# Tuning a minibinder against a DksA/TraR zinc finger protein

The target is a bacterial protein containing a DksA/TraR C4-type zinc finger domain. Its binding site is mostly helical, with some loop residues, and mixes charged and hydrophobic side chains.

Target sequence: MNKIDLKKYKEKLDKELANLEKELESVGRRNPSNPNDWEAKQPEENIPGADLNEVADSIDDFESNSAILNDLEAKYNNVKLALEKIEEETYGLCEVDGKPIEEARLEANPSARTCKEHINTNLR

The starting design was a three-helix minibinder of 87 residues: SERARRDAFVARLREAIARVRERARRRVRERLRRTGDPARVERVLRELDDAFEKGLRIAVRLAEEDHDLALDALEFIRNAEIELLNQ

Predicted structure:
């Protein structure tokens, strides 16, 4: 991978990380026991005497935030991993077989962890 | 024929991306309805629709190389949504 490609992908990944941190702050908070984990926010309002629509909206927000948080946490971890790989000079290599990840794949998904042959591999 | 098979595949990609688009539009409406700013909601939805059109083109292009690569277009779309929600 040449220097131009690394700079391009680092810039994309840095921007993605910043946007993900803002989104995670909007729908979750860091886990007090593990700062690298996120928890869904509780409904913001505990309003005594609130009508049922306001209570239902608060419950919907919590359920929606929890589903969104799980997906966002995975993306956040993948972006951080990709940035670490750039520093370790291993970016762009498939985690399963060590072969180069296709550039077209990295263009669309800079945090891709595998080549196309292993796209469905479950990674942690 | 090859044309018919390709057309059927593209139609399936379009349907899948349309379902993702509808979920994203619901999230945008819910997040932004609290602002009381319908012009902002309309603008963000329009920009989201534009990102989905680009994502579909990306999905079709990648699928010509390997149909599983089309899934990377969903990551492009997701990144665009997150950026739009955090402007």
């Amino acid at each position: 991978m040449n220097k131009i490609d690394l700079k391009k992908y680092k810039e994309k990944l840095d921007k993605e990380l910043a946007n993900l941190e803002k989104e995670l702050e909007s729908v979750g908070r860091r886990n007090p026991s593990n700062p690298n984990d996120w928890e869904a926010k509780q409904p913001e309002e505990n309003i005594p005497g609130a009508d049922l629509n306001e209570v239902a909206d608060s419950i919907d927000d919590f359920e929606s935030n929890s589903a969104i948080l799980n997906d966002l946490e995975a993306k956040y971890n993948n972006v951080k991993l990709a940035l670490e790989k750039i520093e370790e000079e291993t970016y762009g290599l498939c985690e399963v077989d060590g072969k180069p990840i296709e550039e077209a794949r990295l263009e669309a998904n800079p945090s891709a962890r595998t080549c196309k042959e292993h796209i469905n591999t479950n990674l942690r | 024929s090859e044309r018919a098979r390709r057309d059927a595949f593209v139609a399936r990609l379009r349907e899948a991306i349309a379902r993702v688009r509808e979920r994203a539009r619901r999230r945008v409406r819910e997040r932004l309805r609290r602002t009381g700013d319908p012009a902002r909601v309309e603008r963000v939805l329009r920009e989201l629709d534009d990102a989905f059109e680009k994502g579909l083109r990306i999905a079709v292009r990648l699928a010509e190389e390997d149909h599983d690569l089309a899934l990377d277009a969903l990551e492009f779309i997701r990144n665009a949504e997150i950026e739009l929600l955090n402007q």

All structures and outcomes here were computed rather than measured, so they remain unverified predictions. Each variant was built on the running best and compared with it, and edits always refer to binder residues.

## D72E

Taken alone, the D72E variant was predicted to bind less tightly than the starting design. On helix 3, D72 had formed a salt bridge with the target's R105 and a hydrogen bond with its N109. Glutamate kept the charge but gave no reliable binding pose, suggesting that its extra methylene group was a poor fit.

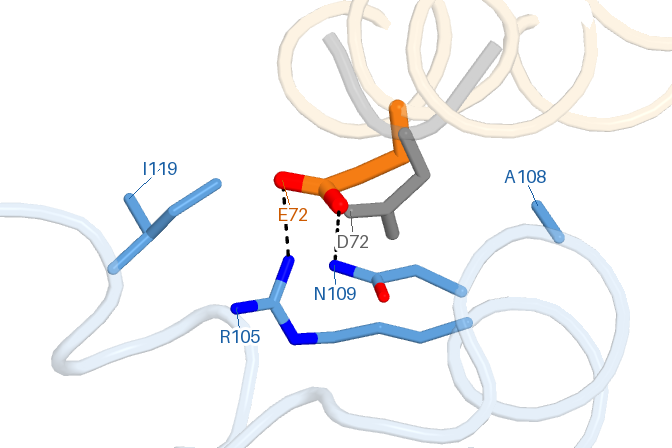
D72E near target R105, A108, N109 and I119, with the old side chain gray, the new one orange and target residues blue. Here and below, any dashes link polar atoms that lie close in one sampled model; the text counts only contacts that most of the models share.

## V20L

Variant V20L was modelled as an improved binder and became the running best. Neither side chain at this helix 1 position touched the target consistently at this stage, and binder R78 stopped packing against target K75. The contacts did not explain the gain.

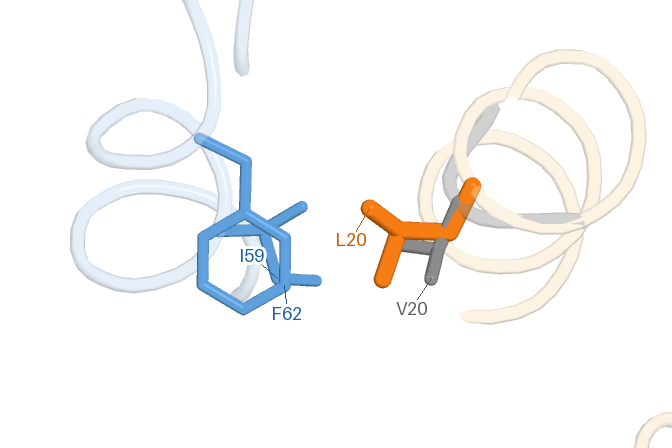
V20L near target I59 and F62, with the old binder superimposed on the new pose.

## R23A

R23A gave a worse predicted binder. On helix 1, arginine had only grazed the target's E63, whereas alanine packed against it. Binder I82 also lost contact with target L20. A positive charge near that glutamate may have been worth more than the new packing.

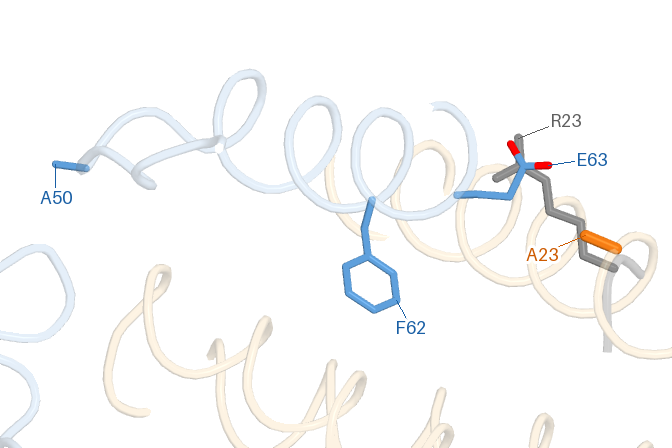
R23A beside target A50, F62 and E63.

## R27I

The R27I variant was expected to bind less tightly than the running best. Arginine had reached from helix 1 to form a salt bridge with target E23, while isoleucine found no lasting partner. Binder I82 and N86 also let go of E23, and new contacts elsewhere apparently did not compensate.

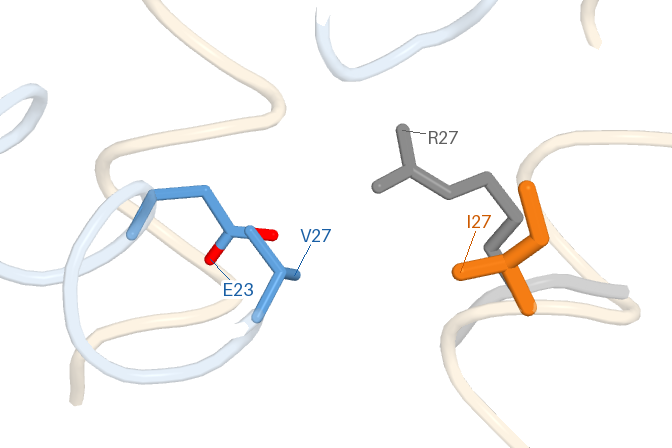
R27I beside target E23 and V27.

## D68A and A73G

Predicted binding improved after D68A and A73G, and both helix 3 edits were carried forward. Alanine at position 68 packed against target I119, as aspartate had, and position 73 made no stable contact either way. Binder R78 regained its packing on target K75. A small nonpolar residue plausibly suits an isoleucine neighbor better than a carboxylate does, but neither edit was tried alone.

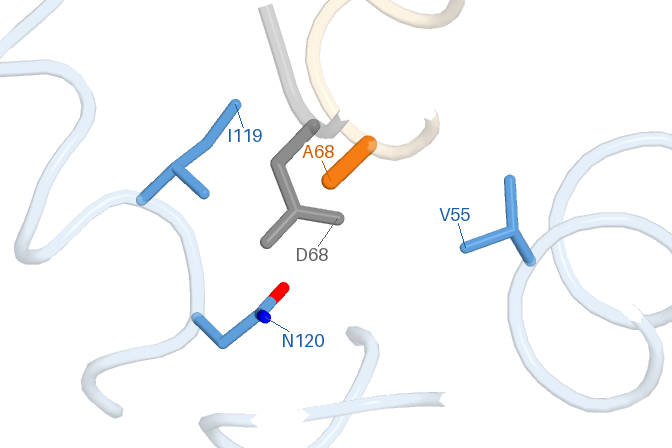
D68A beside target V55, I119 and N120.

## D66Q

For D66Q, the computed effect on binding was favorable, and the edit joined the running best. In the loop before helix 3, aspartate had merely brushed target K116. Glutamine formed a hydrogen bond to that residue's backbone, probably helped by its longer reach and an amide that can both donate and accept.

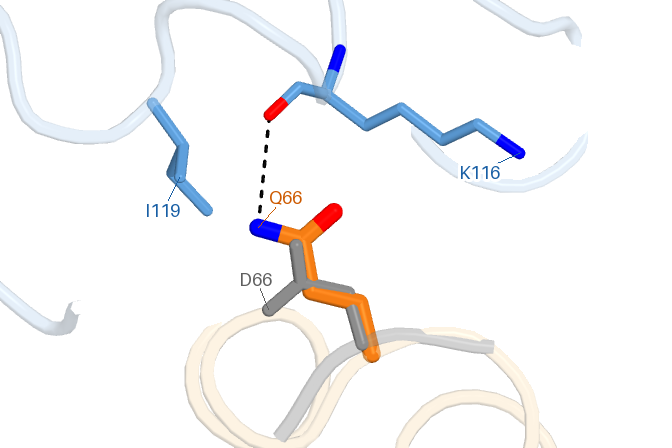
D66Q beside target K116 and I119.

## D72K and N79R

Taken together, D72K and N79R were predicted to weaken binding greatly. On helix 3, D72 had engaged target R105 and N109, while N79 had hydrogen-bonded to target E16 and K75. The variant had no dependable pose. Both edits put positive charge near a positive target residue, so repulsion was a plausible cause, though their shares could not be separated.

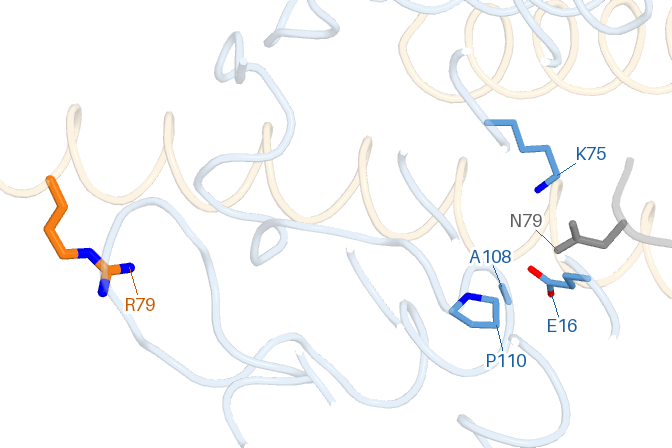
N79R near target E16, K75, A108 and P110, with the variant superimposed on the earlier pose.

## L62M and E83D

The variant with L62M and E83D was modelled as a compromised binder. On helix 2, leucine had lightly touched target A104 and A108, and methionine packed against target A104 and R105. On helix 3, the shorter D83 kept the salt bridge to target K15 but no longer packed against it. The pose shifted, costing binder F9 and R12 their packing on target V55, A56 and I59. Either edit could have been responsible.

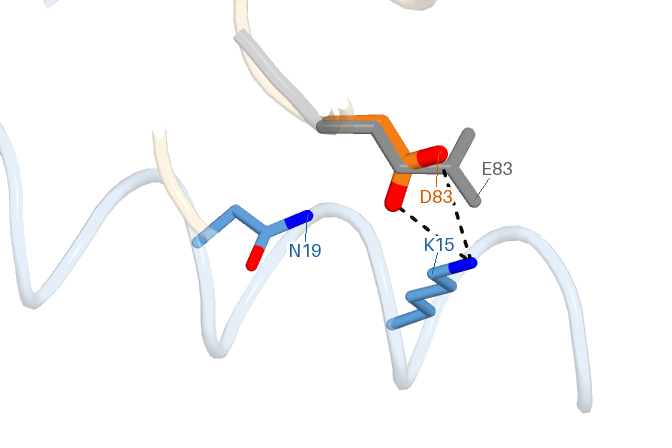
E83D beside target K15 and N19.

## E65D

E65D brought essentially no change in predicted binding and was not kept. Aspartate preserved the salt bridge from helix 2 to target K116 and added packing against it, suggesting that charge mattered more than length here. Binder R12, R23 and R27 lost polar contacts without an evident net cost.

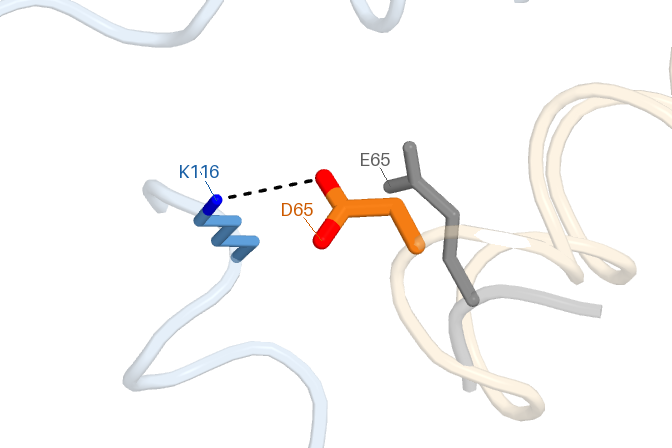
E65D beside target K116.

## L62Y

The L62Y variant was expected to bind far less tightly than the running best. Leucine had only skimmed target A104 and A108, yet with tyrosine no convincing pose emerged. A bulky, rigid ring may not have fitted against that target helix, since light contact need not mean spare room.

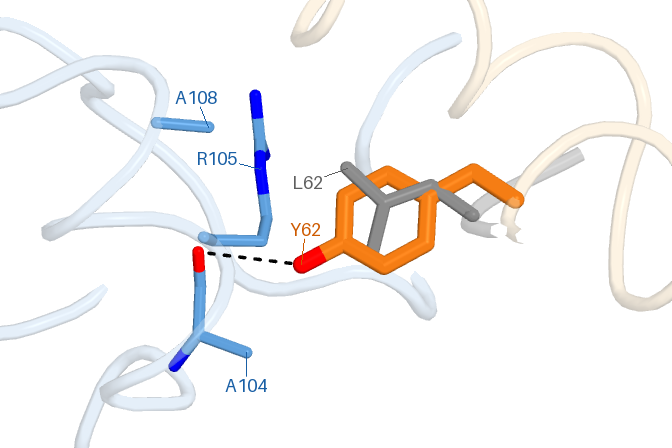
L62Y beside target A104, R105 and A108.

## D72E on the updated design

Predicted binding fell sharply when D72E was applied to the updated running best. Aspartate had again been paired with target R105 and N109, and glutamate again left the binder without a trustworthy pose. A loss in both backgrounds strengthened the inference that this spot needs the shorter acid.

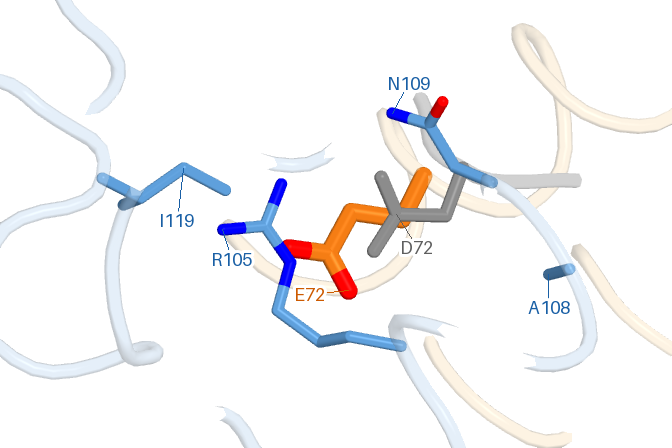
D72E near target R105, A108, N109 and I119, with the variant superimposed on the earlier pose.

## L13F

For L13F, the computed effect on binding was strongly unfavorable. Both side chains packed from helix 1 onto target I59, but the variant lost the packing of binder H67 on target V55 and binder L71 on target S58, plus the salt bridge from R27 to target E23. The larger ring may have wedged neighboring surfaces apart.

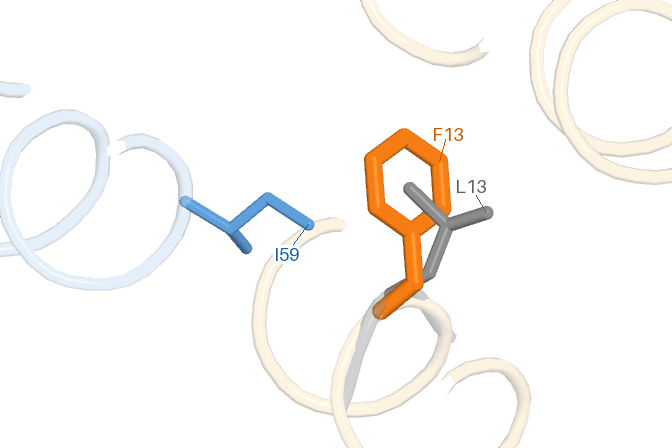
L13F beside target I59.

## L20K and L74I

Together, L20K and L74I were predicted to make binding much weaker. From helix 1, binder L20 by now packed on target F62 and E63, while L74 on helix 3 covered target I59 and F62. Neither replacement held a steady contact, and binder F9 and L13 also came away from I59. The hydrophobic center of the interface seemed to have loosened, whether through lysine's charge, isoleucine's branching or both.

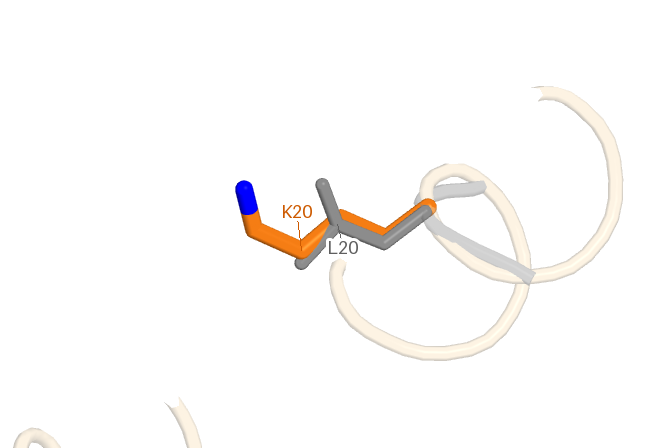
L20K with the old binder superimposed on the new pose and no target residue close enough to draw.

## L74K

Variant L74K was modelled as a severely compromised binder. Leucine had rested on target I59 and F62, and with lysine the binder could not be placed reliably. Burying a charge against those nonpolar side chains would probably strip away its water with little in return.

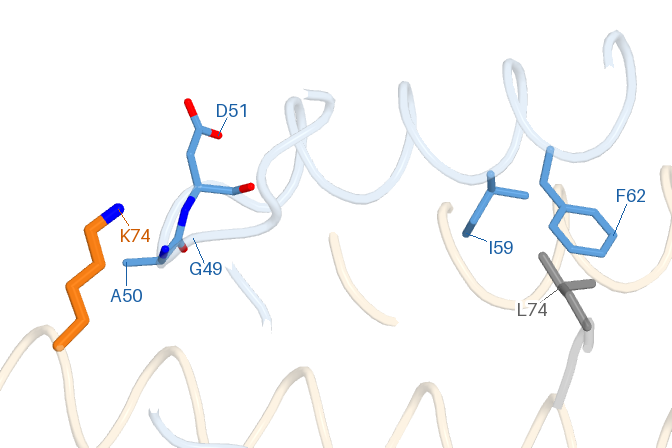
L74K near target G49, A50, D51, I59 and F62, with the variant superimposed on the earlier pose.

## E47R and Q66D

E47R with Q66D gave a worse predicted binder. Position 47 on helix 2 had no regular target partner before or after, while aspartate at 66 gave up the hydrogen bond to the backbone of target K116. Reversing the helpful D66Q edit likely contributed, although a cost from E47R could not be excluded.

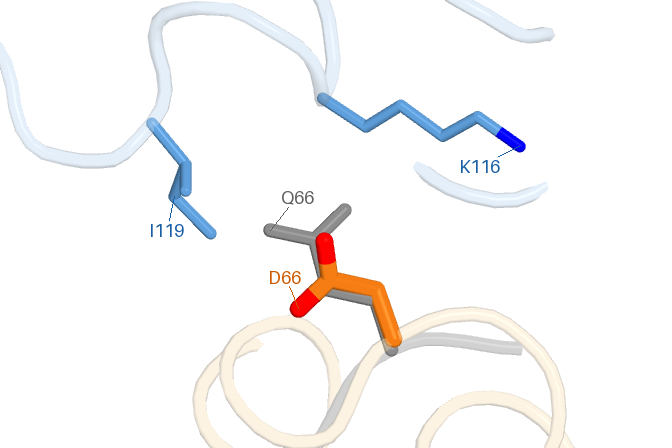
Q66D beside target K116 and I119.

## E65W

The E65W variant was expected to bind less tightly than the running best. Tryptophan spread over target E102, A104 and K116 but sacrificed the salt bridge to K116, and contacts rearranged elsewhere. Since aspartate had been tolerated, this largely charged patch appeared to prefer an acid to extra packing.

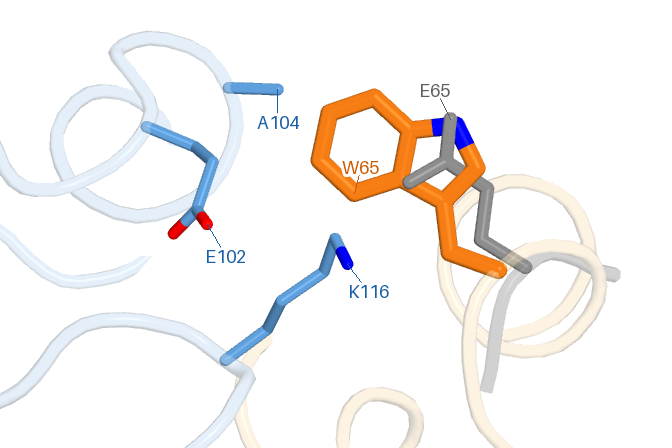
E65W beside target E102, A104 and K116.

## N86Y

Predicted binding was reduced after N86Y. Near the end of helix 3, asparagine had packed on target K22 and hydrogen-bonded to target E23. Tyrosine kept both partners and added the target's N19 and S26. However, binder R23, R27 and I82 lost contacts with target S66, E23 and L20, respectively, so accommodating the ring may have disturbed the wider fit.

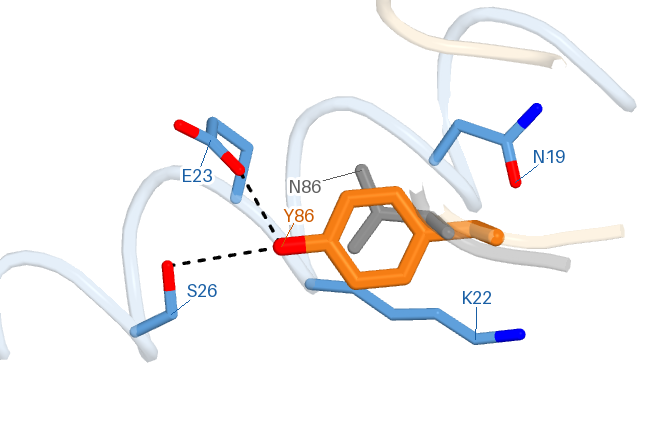
N86Y beside target N19, K22, E23 and S26.

## L71S

For L71S, the computed effect on binding was unfavorable. Leucine on helix 3 had packed against target S58 and I59, whereas serine touched target I47 instead. Binder F9 also lost its hold on I59. A small polar side chain probably left this hydrophobic patch poorly covered.

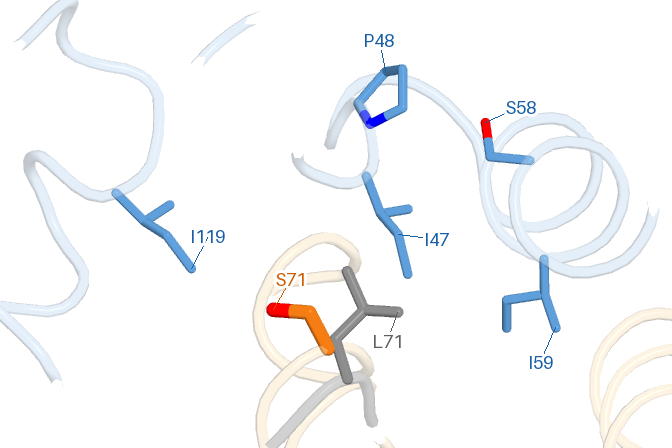
L71S beside target I47, P48, S58, I59 and I119.

## R19N

Taken alone, the R19N variant was predicted to bind about as tightly as the running best, and it was not kept. On helix 1, asparagine traded the salt bridge with target E63 for a hydrogen bond and still packed against it. Binder R12 and R27 lost salt bridges while other contacts formed. A neutral polar partner for E63 seemed sufficient at this position.

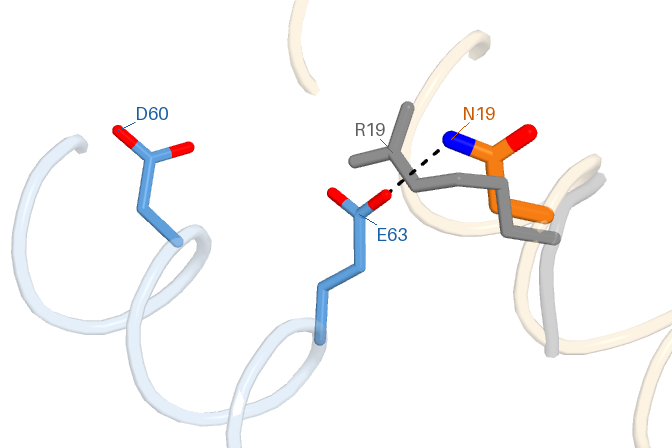
R19N beside target D60 and E63.

## The final design

The best design overall carried V20L, D66Q, D68A and A73G, and its predicted binding was far better than the start's.

Final sequence: SERARRDAFVARLREAIARLRERARRRVRERLRRTGDPARVERVLRELDDAFEKGLRIAVRLAEEQHALALDGLEFIRNAEIELLNQ

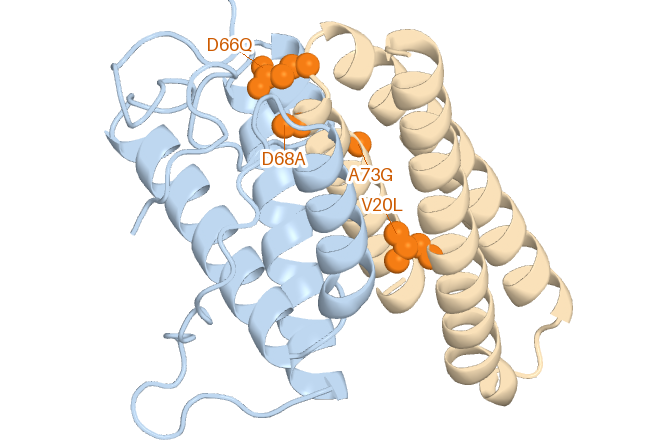
The final complex, with the target pale blue, the binder pale orange and side chains that differ from the start as orange spheres.

## What this target wants from a binder

The predictions favor a closely fitted hydrophobic center, with binder F9, L13, L20, L71 and L74 covering the target's I59 and F62. Leucine was preferred wherever this group was edited. Variants that brought in a larger ring, a charge or a small polar residue all fared worse.

Around that center, they favor matched polar partners. Binder position 72 calls for aspartate to meet target R105 and N109, and position 65 takes either acid opposite target K116. Glutamine at 66 reaches the backbone of K116, and arginines at 23 and 27 suit the target's E63 and E23. Position 19 accepts arginine or asparagine. A68 and G73 are supported only as a pair, and the case for keeping N79 and E83 also rests on combined edits.

The predictions argue against lengthening the acid at 72, placing lysine in the hydrophobic center, or adding aromatic bulk at 13, 62, 65 or 86. Even where a larger side chain touched more of the target, predicted binding fell.